# Designing a Minibinder Against a Response Regulator Receiver Domain

The target is the response regulator receiver domain protein from Bacteriovorax sp. DB6_IX.

Target sequence: MNIFKRYILIIEDEKDIAEFIADEFQEEGFQVVMADNLKDALFKSNNQQFELILSDIQLKSGSGEDLIKHIKTNSKHINYKTPIVVTSAWLTKNLIHQVGQGIAYAFVKPFEIKQVMEKCLELVKSNEEIESI

Starting binder, 73 residues: SLSEAEREALRILKEFIESPELATQERAQELFRLVPNVNEEVVDLMAAVLNYAFRGVGSREEAREQHRELAAQ

Predicted starting complex, target first:
Amino acid sequence: MNIFKRYILIIEDEKDIAEFIADEFQEEGFQVVMADNLKDALFKSNNQQFELILSDIQLKSGSGEDLIKHIKTNSKHINYKTPIVVTSAWLTKNLIHQVGQGIAYAFVKPFEIKQVMEKCLELVKSNEEIESI
Amino acid sequence: SLSEAEREALRILKEFIESPELATQERAQELFRLVPNVNEEVVDLMAAVLNYAFRGVGSREEAREQHRELAAQ
Repeated sequence: MNIFKRYILIIEDEKDIAEFIADEFQEEGFQVVMADNLKDALFKSNNQQFELILSDIQLKSGSGEDLIKHIKTNSKHINYKTPIVVTSAWLTKNLIHQVGQGIAYAFVKPFEIKQVMEKCLELVKSNEEIESI
Repeated sequence: SLSEAEREALRILKEFIESPELATQERAQELFRLVPNVNEEVVDLMAAVLNYAFRGVGSREEAREQHRELAAQ
């Protein structure tokens, strides 16, 4: 009964924030993949299954909403069932609908990074089952 | 003729309009869970009220008027 590597994707263009969150996940025994732009996030999310995806919505490279739509409107996507947590500076009608349909949790800025980390860990643990996650 | 979910959403939104300091991440998530079961006008109000309560954007009085119109259905 081996514990396989567990991967988290962090999509954040502020390097210090991304590294802080990555360190917290690594302390919990996860491997962390980081993307600082939408193109790289799309590439990495298409090529590997993650236990959780944490994405900022307002990226300099584009909107994290496009990534979420790409993943959650394709039931064959390798991350279709992956919980997605988002952070956003403002809410649009489209984002609110995505939270109700495909996003596991949304944080509205301003928020405490500790709150985001605690919720992400909670979601990863709640997705665990004996052998089928 | 509002659904139970729409009435619950409007109750939480009134709380945020009248007492924005009560708008927490957990209470906002309660609103998000109701989204599949509420009409589009309530979702429009959610956006306005959340941006007001968390960011200070928009008009409290306009949010009150929109809330009143929806609650009277």

Every structure and every outcome below was computed; nothing was measured at the bench, so whether any of these designs truly binds is unknown.

## F32E

The starting binder served as the first parent, the design against which each candidate was compared until a better one replaced it. This candidate carried one substitution in helix 2, F32E. In the parent, the binder's F32 lay against the target's I96 and V99, two nonpolar side chains.

The candidate ranked far lower, and the starting binder remained the parent. E32 could not be placed with confidence against the target. The likely reason is charge: glutamate is poorly suited to a nonpolar patch that the phenylalanine ring had covered.

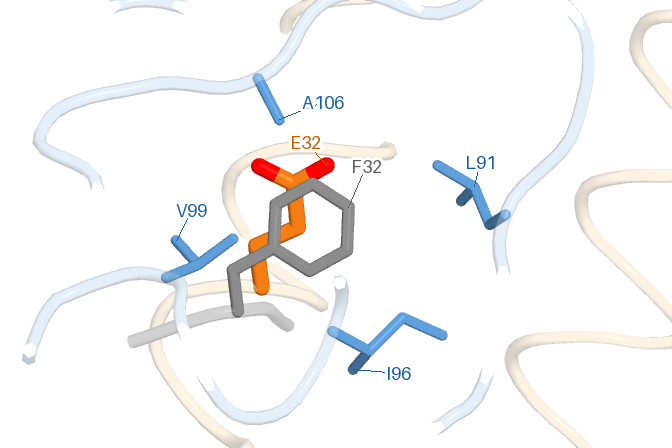
Close-up of F32E, with the old side chain in gray, the new one in orange, and the target's L91, I96, V99 and A106 in blue. Only one of the repeated predictions is pictured each time, with dashes for its possible hydrogen bonds; a bond that most other predictions lack is treated as absent in the text.

## E40N + N51Q

Two substitutions in helix 3 came together here. The binder's E40 formed a salt bridge with the target's K93 and a hydrogen bond to H97. Further along the helix, the side chain of N51 hydrogen-bonded to the backbone of the target's L91.

Together, the changes were predicted to be severely damaging, and the parent stayed as it was. N40 only grazed H97, and its contact with K93 was gone. Q51 hydrogen-bonded to the backbone of A89 instead of L91 and also rested on W90. Losing the negative charge opposite K93 probably contributed, but the pair alone cannot show how much each substitution cost.

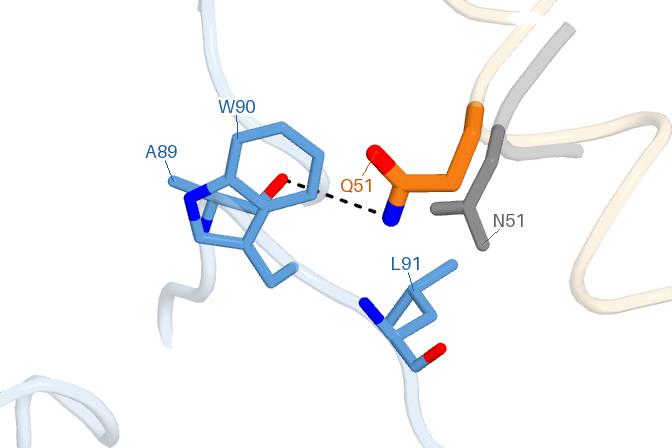
Close-up of N51Q beside the target's A89, W90 and L91.

## A47I

A47 sits in the middle of helix 3. In the parent its small side chain made only slight contact with the target's L91, K93 and I96. The substitution A47I put a larger, branched nonpolar side chain in the same place.

This candidate scored below the parent, which was kept. I47 did gain firmer contact with K93 and I96, but the neighboring V43 of the binder lost its contacts with I96 and H97. Gains and losses sat side by side, and the contacts do not settle why the balance was unfavorable.

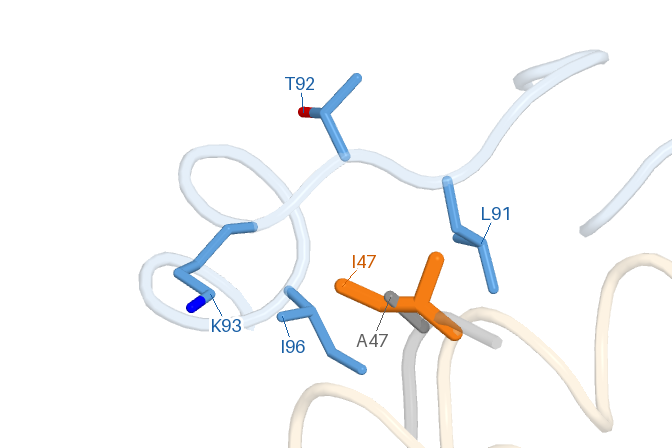
Close-up of A47I with the target's L91, T92, K93 and I96.

## N51M

This candidate returned to position 51, in helix 3, with a single substitution. The parent's N51 used its side chain to hydrogen-bond to the backbone of the target's L91. N51M exchanged that polar group for a longer, nonpolar one.

The candidate ranked higher and became the new parent, so M51 was carried forward. The hydrogen bond was lost, but M51 now lay across the target's A89, W90 and L91. A plausible reason is that methionine's length and nonpolar character suited this largely nonpolar surface.

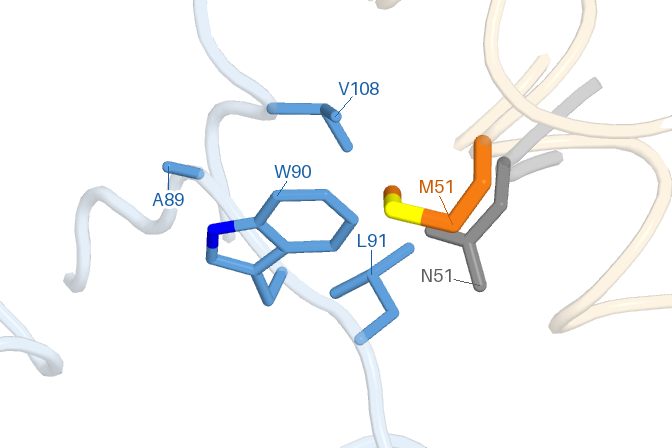
Close-up of N51M with the target's A89, W90, L91 and V108.

## Q29Y

The binder's Q29, in helix 2, rested against the target's Y105. Q29Y replaced it with a bulky aromatic residue that also carries a hydroxyl group.

The change was predicted to destabilize the complex, and the M51 design remained the parent. On paper the contacts looked richer: Y29 touched both V99 and Y105, and its side chain hydrogen-bonded to the backbone of A104. The contacts therefore do not explain the lower rank. Tyrosine's extra bulk may have carried a cost that they do not reveal.

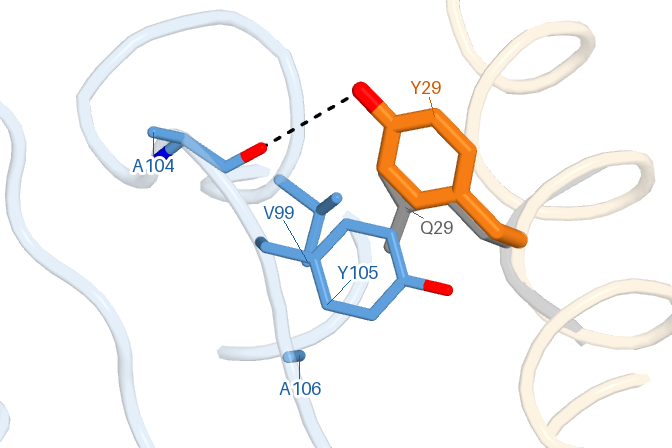
Close-up of Q29Y with the target's V99, A104, Y105 and A106.

## M51A

Here the methionine carried forward at position 51 was cut back to alanine. In the parent, the binder's M51 contacted the target's A89, W90 and L91.

M51A scored below the parent and was not kept. A51 made no lasting contact with the target, and the nearby L50 of the binder also lost its contact with L91. Size is the likely reason: alanine is probably too short to cover the surface that methionine had reached.

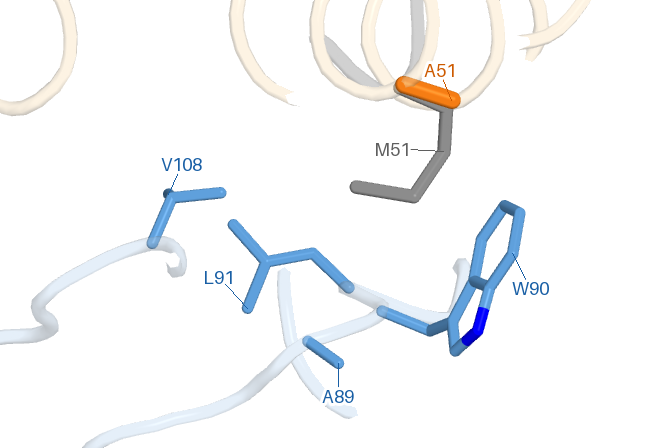
Close-up of M51A with the target's A89, W90, L91 and V108.

## E40Q

At the helix 3 position E40, the parent paired a salt bridge to the target's K93 with a hydrogen bond to H97. E40Q kept nearly the same size and shape but removed the negative charge.

It ranked far below the parent, which was retained. Q40 still hydrogen-bonded to H97, but the salt bridge was gone. Elsewhere on the binder, V43 lost its contact with K93 and M51 its contact with A89. Since the shape barely changed, the missing charge opposite K93 is the most likely reason.

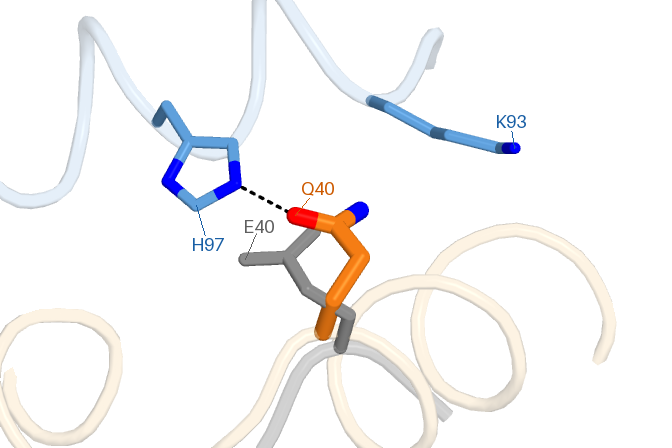
Close-up of E40Q with the target's K93 and H97.

## Q25N + M51N

This candidate joined one substitution in helix 2 to one in helix 3. The binder's Q25 lay against the target's F107, and its side chain hydrogen-bonded to the backbone of V108 and P110. M51 covered A89, W90 and L91. Q25N shortened the first side chain, while M51N restored the asparagine of the starting binder.

The result was level with the parent, which stayed in place. N25 kept its contact with F107 and its bond to V108 but lost the one to P110. N51 rested on W90 and regained the hydrogen bond to the backbone of L91. That bond may have made up for some of the lost nonpolar contact, although the pair does not separate the two effects.

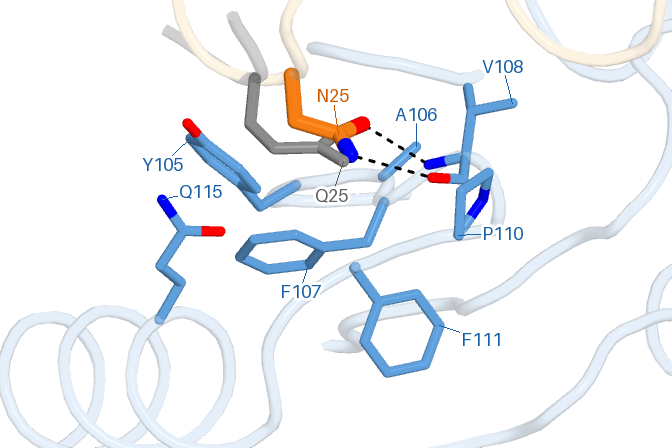
Close-up of Q25N with the target's Y105, A106, F107, V108, P110, F111 and Q115.

## E40P + M46H

Both substitutions fell in helix 3. The binder's E40 held its salt bridge with the target's K93 and its hydrogen bond to H97, while M46 lay against I96. E40P introduced a rigid, uncharged residue; M46H introduced a polar ring.

The pair was predicted to be highly damaging, and the parent did not change. Neither P40 nor H46 could be placed reliably at the interface. Proline cannot supply the charge that had faced K93, which probably mattered, but the share owed to M46H remains unknown.

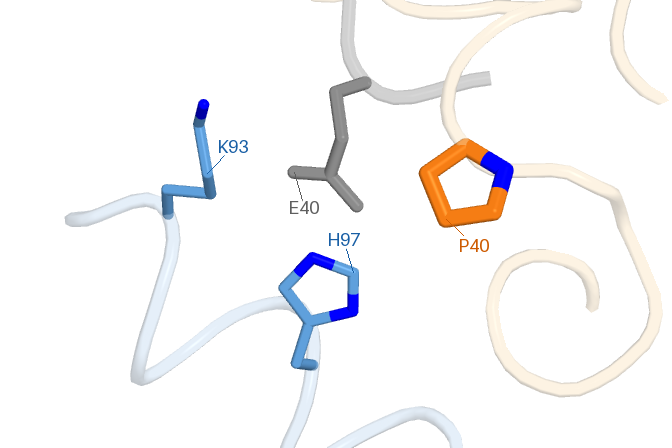
Close-up of E40P, laid onto the earlier design's pose, with the target's K93 and H97.

## E40N

This candidate tested E40N alone, on the parent carrying M51. As before, the helix 3 glutamate bridged to the target's K93 and hydrogen-bonded to H97.

The candidate ranked lower, though the drop was smaller than for E40Q, and the parent was kept. N40 only brushed K93 and H97, forming neither a salt bridge nor a hydrogen bond. The lost negative charge is again the likely reason. The contacts do not explain why glutamine, which kept its bond to H97, fared worse than asparagine.

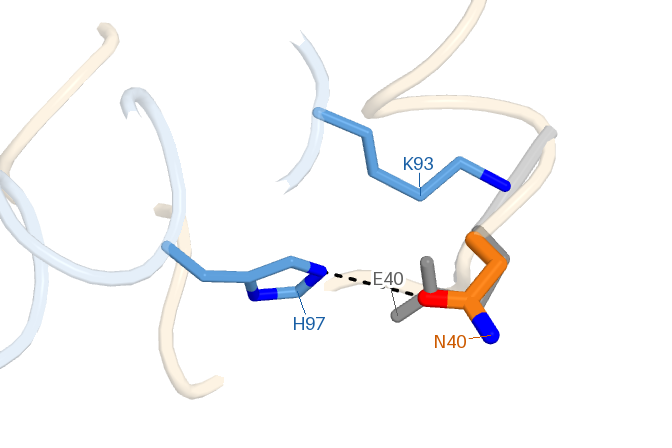
Close-up of E40N with the target's K93 and H97.

## V35L

V35 lies near the end of helix 2, where it touched the target's I96 and H97. V35L kept the side chain nonpolar and added a single carbon.

Small as it was, the change scored far below the parent, which was retained. L35 had no dependable placement against the target. With polarity unchanged, size is the likelier cause: the space beside I96 and H97 may not accommodate the longer side chain.

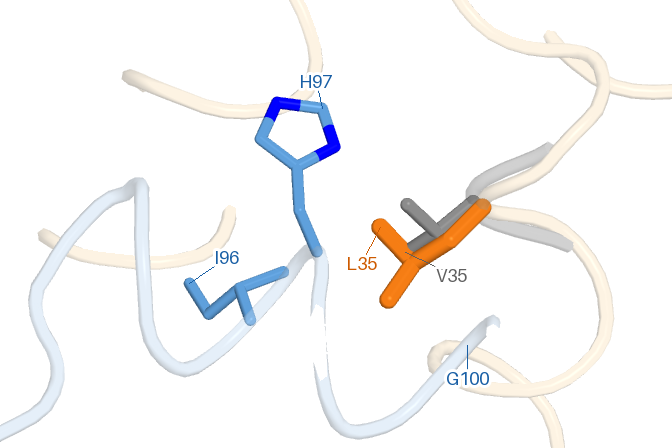
Close-up of V35L with the target's I96, H97 and G100.

## Q29N + M51L

Helix 2 and helix 3 each changed once. The binder's Q29 rested on the target's Y105, and M51 on A89, W90 and L91. Q29N shortened a polar side chain; M51L replaced one nonpolar side chain with another.

The candidate ranked about even with the parent, which was kept. N29 stayed against Y105 and its side chain gained a hydrogen bond to the backbone of A106, while L51 touched only W90. Around them, the backbone of E26 bonded to Y105 and P36 met G100, but Q25 lost its bond to P110 and F32 its contact with L91. The gains and losses may have offset one another, and neither substitution can be judged alone.

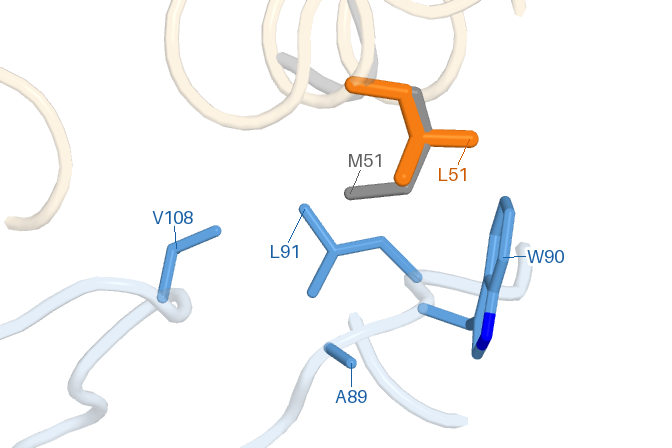
Close-up of M51L with the target's A89, W90, L91 and V108.

## R55L

R55 sits toward the end of helix 3. Its side chain hydrogen-bonded to the backbone of the target's A89 and also lay against that residue. R55L replaced it with a shorter, nonpolar side chain.

The substitution was predicted to destabilize the complex strongly, leaving the parent unchanged. L55 could not be positioned with any certainty. Leucine's side chain cannot form hydrogen bonds, so losing the link to A89 is a reasonable explanation.

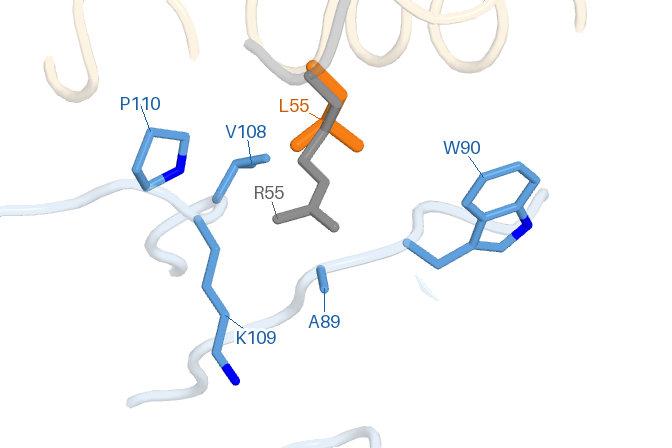
Close-up of R55L with the target's A89, W90, V108, K109 and P110.

## M51Q

Position 51 changed again, this time from methionine to glutamine, which is similar in length but polar. The binder's M51 had been in contact with the target's A89, W90 and L91.

M51Q ranked far lower, and methionine stayed in the parent. Q51 held on to W90 alone. The likely trouble is that a polar side chain gave up nonpolar contacts here without forming a hydrogen bond in exchange.

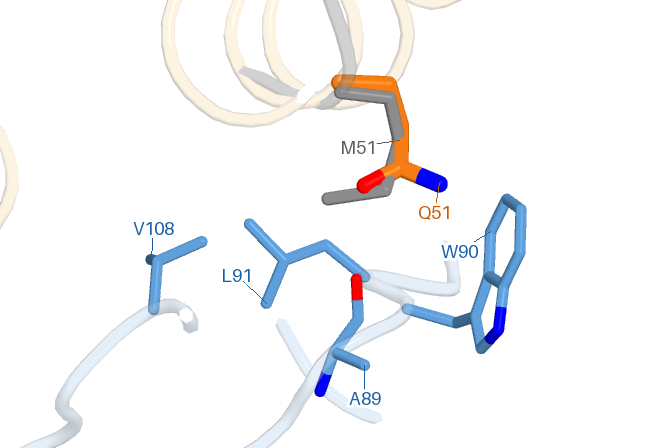
Close-up of M51Q with the target's A89, W90, L91 and V108.

## A47I, Now Beside M51

A47I had been tried on the starting binder; here it was made on the parent carrying M51. In that parent, the helix 3 alanine only skimmed the target's L91 and I96.

This time the candidate scored above the parent and replaced it, so I47 joined M51. I47 contacted L91, K93 and I96, although V43 lost its contact with K93 and M51 its contact with A89. The larger nonpolar side chain probably helped by covering more of L91 and I96. Why the same substitution had ranked lower on the starting binder is not clear from the contacts; the residue at position 51 was the only difference between the two parents.

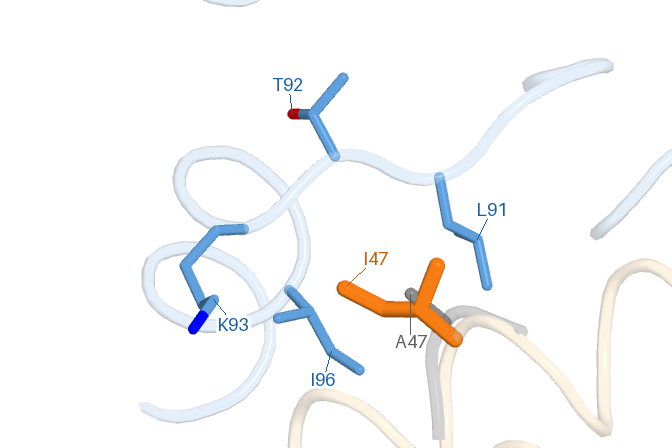
Close-up of A47I on the later parent, with the target's L91, T92, K93 and I96.

## R55M

The parent now held both I47 and M51. R55, in helix 3, still hydrogen-bonded through its side chain to the backbone of the target's A89 and rested against it. R55M offered a long but uncharged and nonpolar replacement.

It was predicted to be strongly damaging, and arginine was retained. M55 made only faint contact with A89, K109 and P110, and F32 lost its contact with L91. As with leucine, the side chain could not replace the hydrogen bond to A89, which probably accounts for much of the drop.

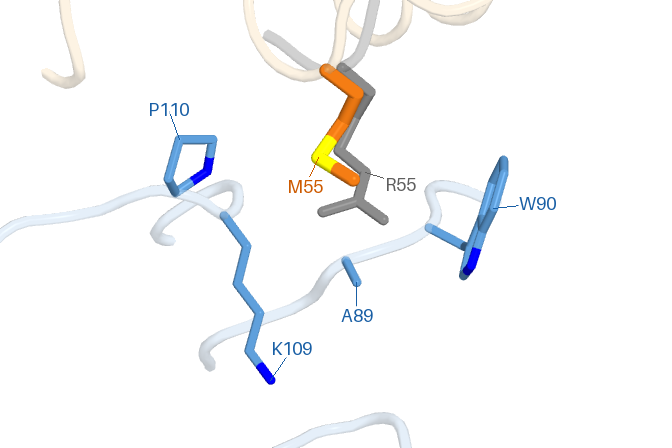
Close-up of R55M with the target's A89, W90, K109 and P110.

## Q29N + P36H

One substitution lay in helix 2 and the other in the loop that follows it. The binder's Q29 rested on the target's Y105, whereas P36 had no stable contact with the target. Q29N shortened a polar side chain, and P36H placed a polar ring in the loop.

The pair was predicted to be advantageous and became the new parent, carrying N29 and H36 forward with I47 and M51. N29 stayed on Y105 and its side chain bonded to the backbone of A106. H36 lay against H97 and its side chain bonded to that residue's backbone. The backbones of Q25 and E26 both bonded to Y105, and I47 reached T92, while Q25 lost its bond to P110 and M46 its contact with I96. The new polar contacts plausibly helped, but the credit cannot be divided between the two substitutions.

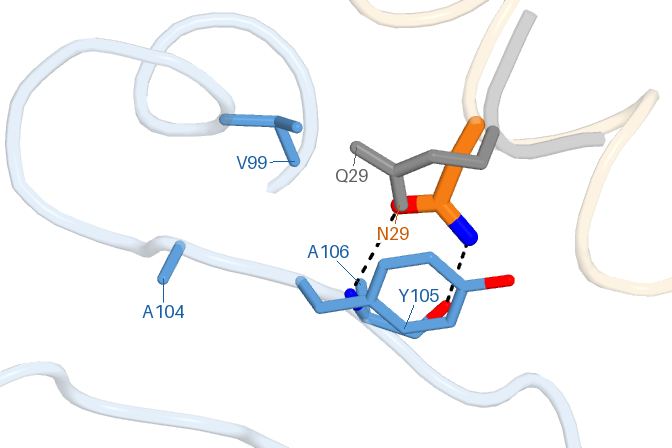
Close-up of Q29N with the target's V99, A104, Y105 and A106.

## I47E

In this parent, the binder's I47 touched the target's L91, T92, K93 and I96 from helix 3. I47E put a negatively charged side chain in its place.

The candidate ranked far below the parent, which kept its isoleucine. E47 still met T92 and K93 but lost L91 and I96, and H36 lost both its contact with H97 and its bond to that residue's backbone. Although K93 is positively charged, no salt bridge with E47 appeared. The likely reason is that a charged group poorly replaced isoleucine beside the nonpolar L91 and I96.

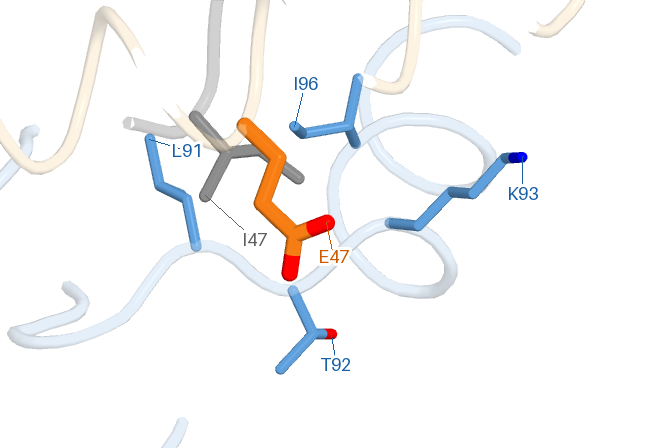
Close-up of I47E with the target's L91, T92, K93 and I96.

## The Best Design

The best design was the parent that combined Q29N, P36H, A47I and N51M. It ranked far above the starting binder, and its interface was modelled with confidence.

Best design: SLSEAEREALRILKEFIESPELATQERANELFRLVHNVNEEVVDLMIAVLMYAFRGVGSREEAREQHRELAAQ

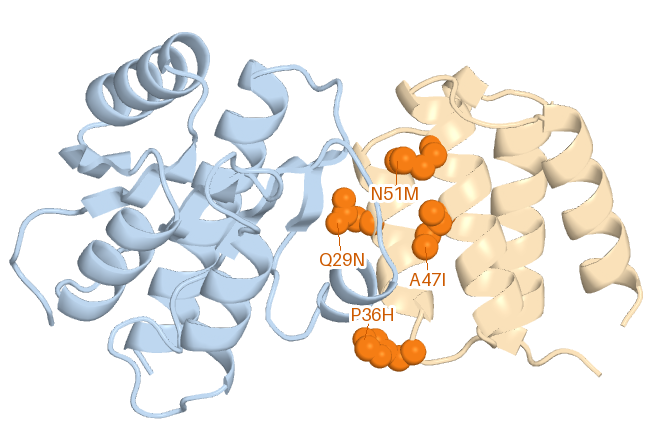
The whole final complex, with the target in pale blue, the binder in pale orange, and the side chains that differ from the start shown as orange spheres.

## What This Target Wants From a Binder

The predictions favored a negative charge facing the target's K93. Glutamate at position 40 supplied it, and both neutral replacements tested alone ranked lower. D44 also formed a salt bridge with K93 in the final model, though it was never varied.

Around I96, the predictions favored nonpolar side chains of the right size. Phenylalanine suited position 32, where glutamate was damaging, and valine suited position 35, where even leucine was too much. At position 47, isoleucine helped beside M51 but not beside N51, so its value depended on its surroundings; glutamate there was damaging.

Near W90 and L91, position 51 favored a nonpolar side chain long enough to cover the surface. Methionine ranked above asparagine in the direct exchange, alanine was too small, and glutamine fared badly. Asparagine and leucine each matched methionine only alongside a second substitution, so their standing is less certain. At position 55, the predictions favored arginine, whose side chain bonded to the backbone of A89; leucine and methionine could not do the same.

Positions 29 and 36 call for more caution. Tyrosine at 29 ranked lower, while asparagine there was level in one pair and part of a better one. Histidine at 36 appeared only in that better pair, so its own contribution is unknown.

In short, the predictions advise keeping the charge opposite K93 and the arginine near A89, covering L91 and I96 with well-sized nonpolar side chains, and avoiding charge or excess bulk where the fit is close. They also advise retesting a substitution when its neighbors change, and not counting contacts as proof: Q29Y gained several and still ranked lower.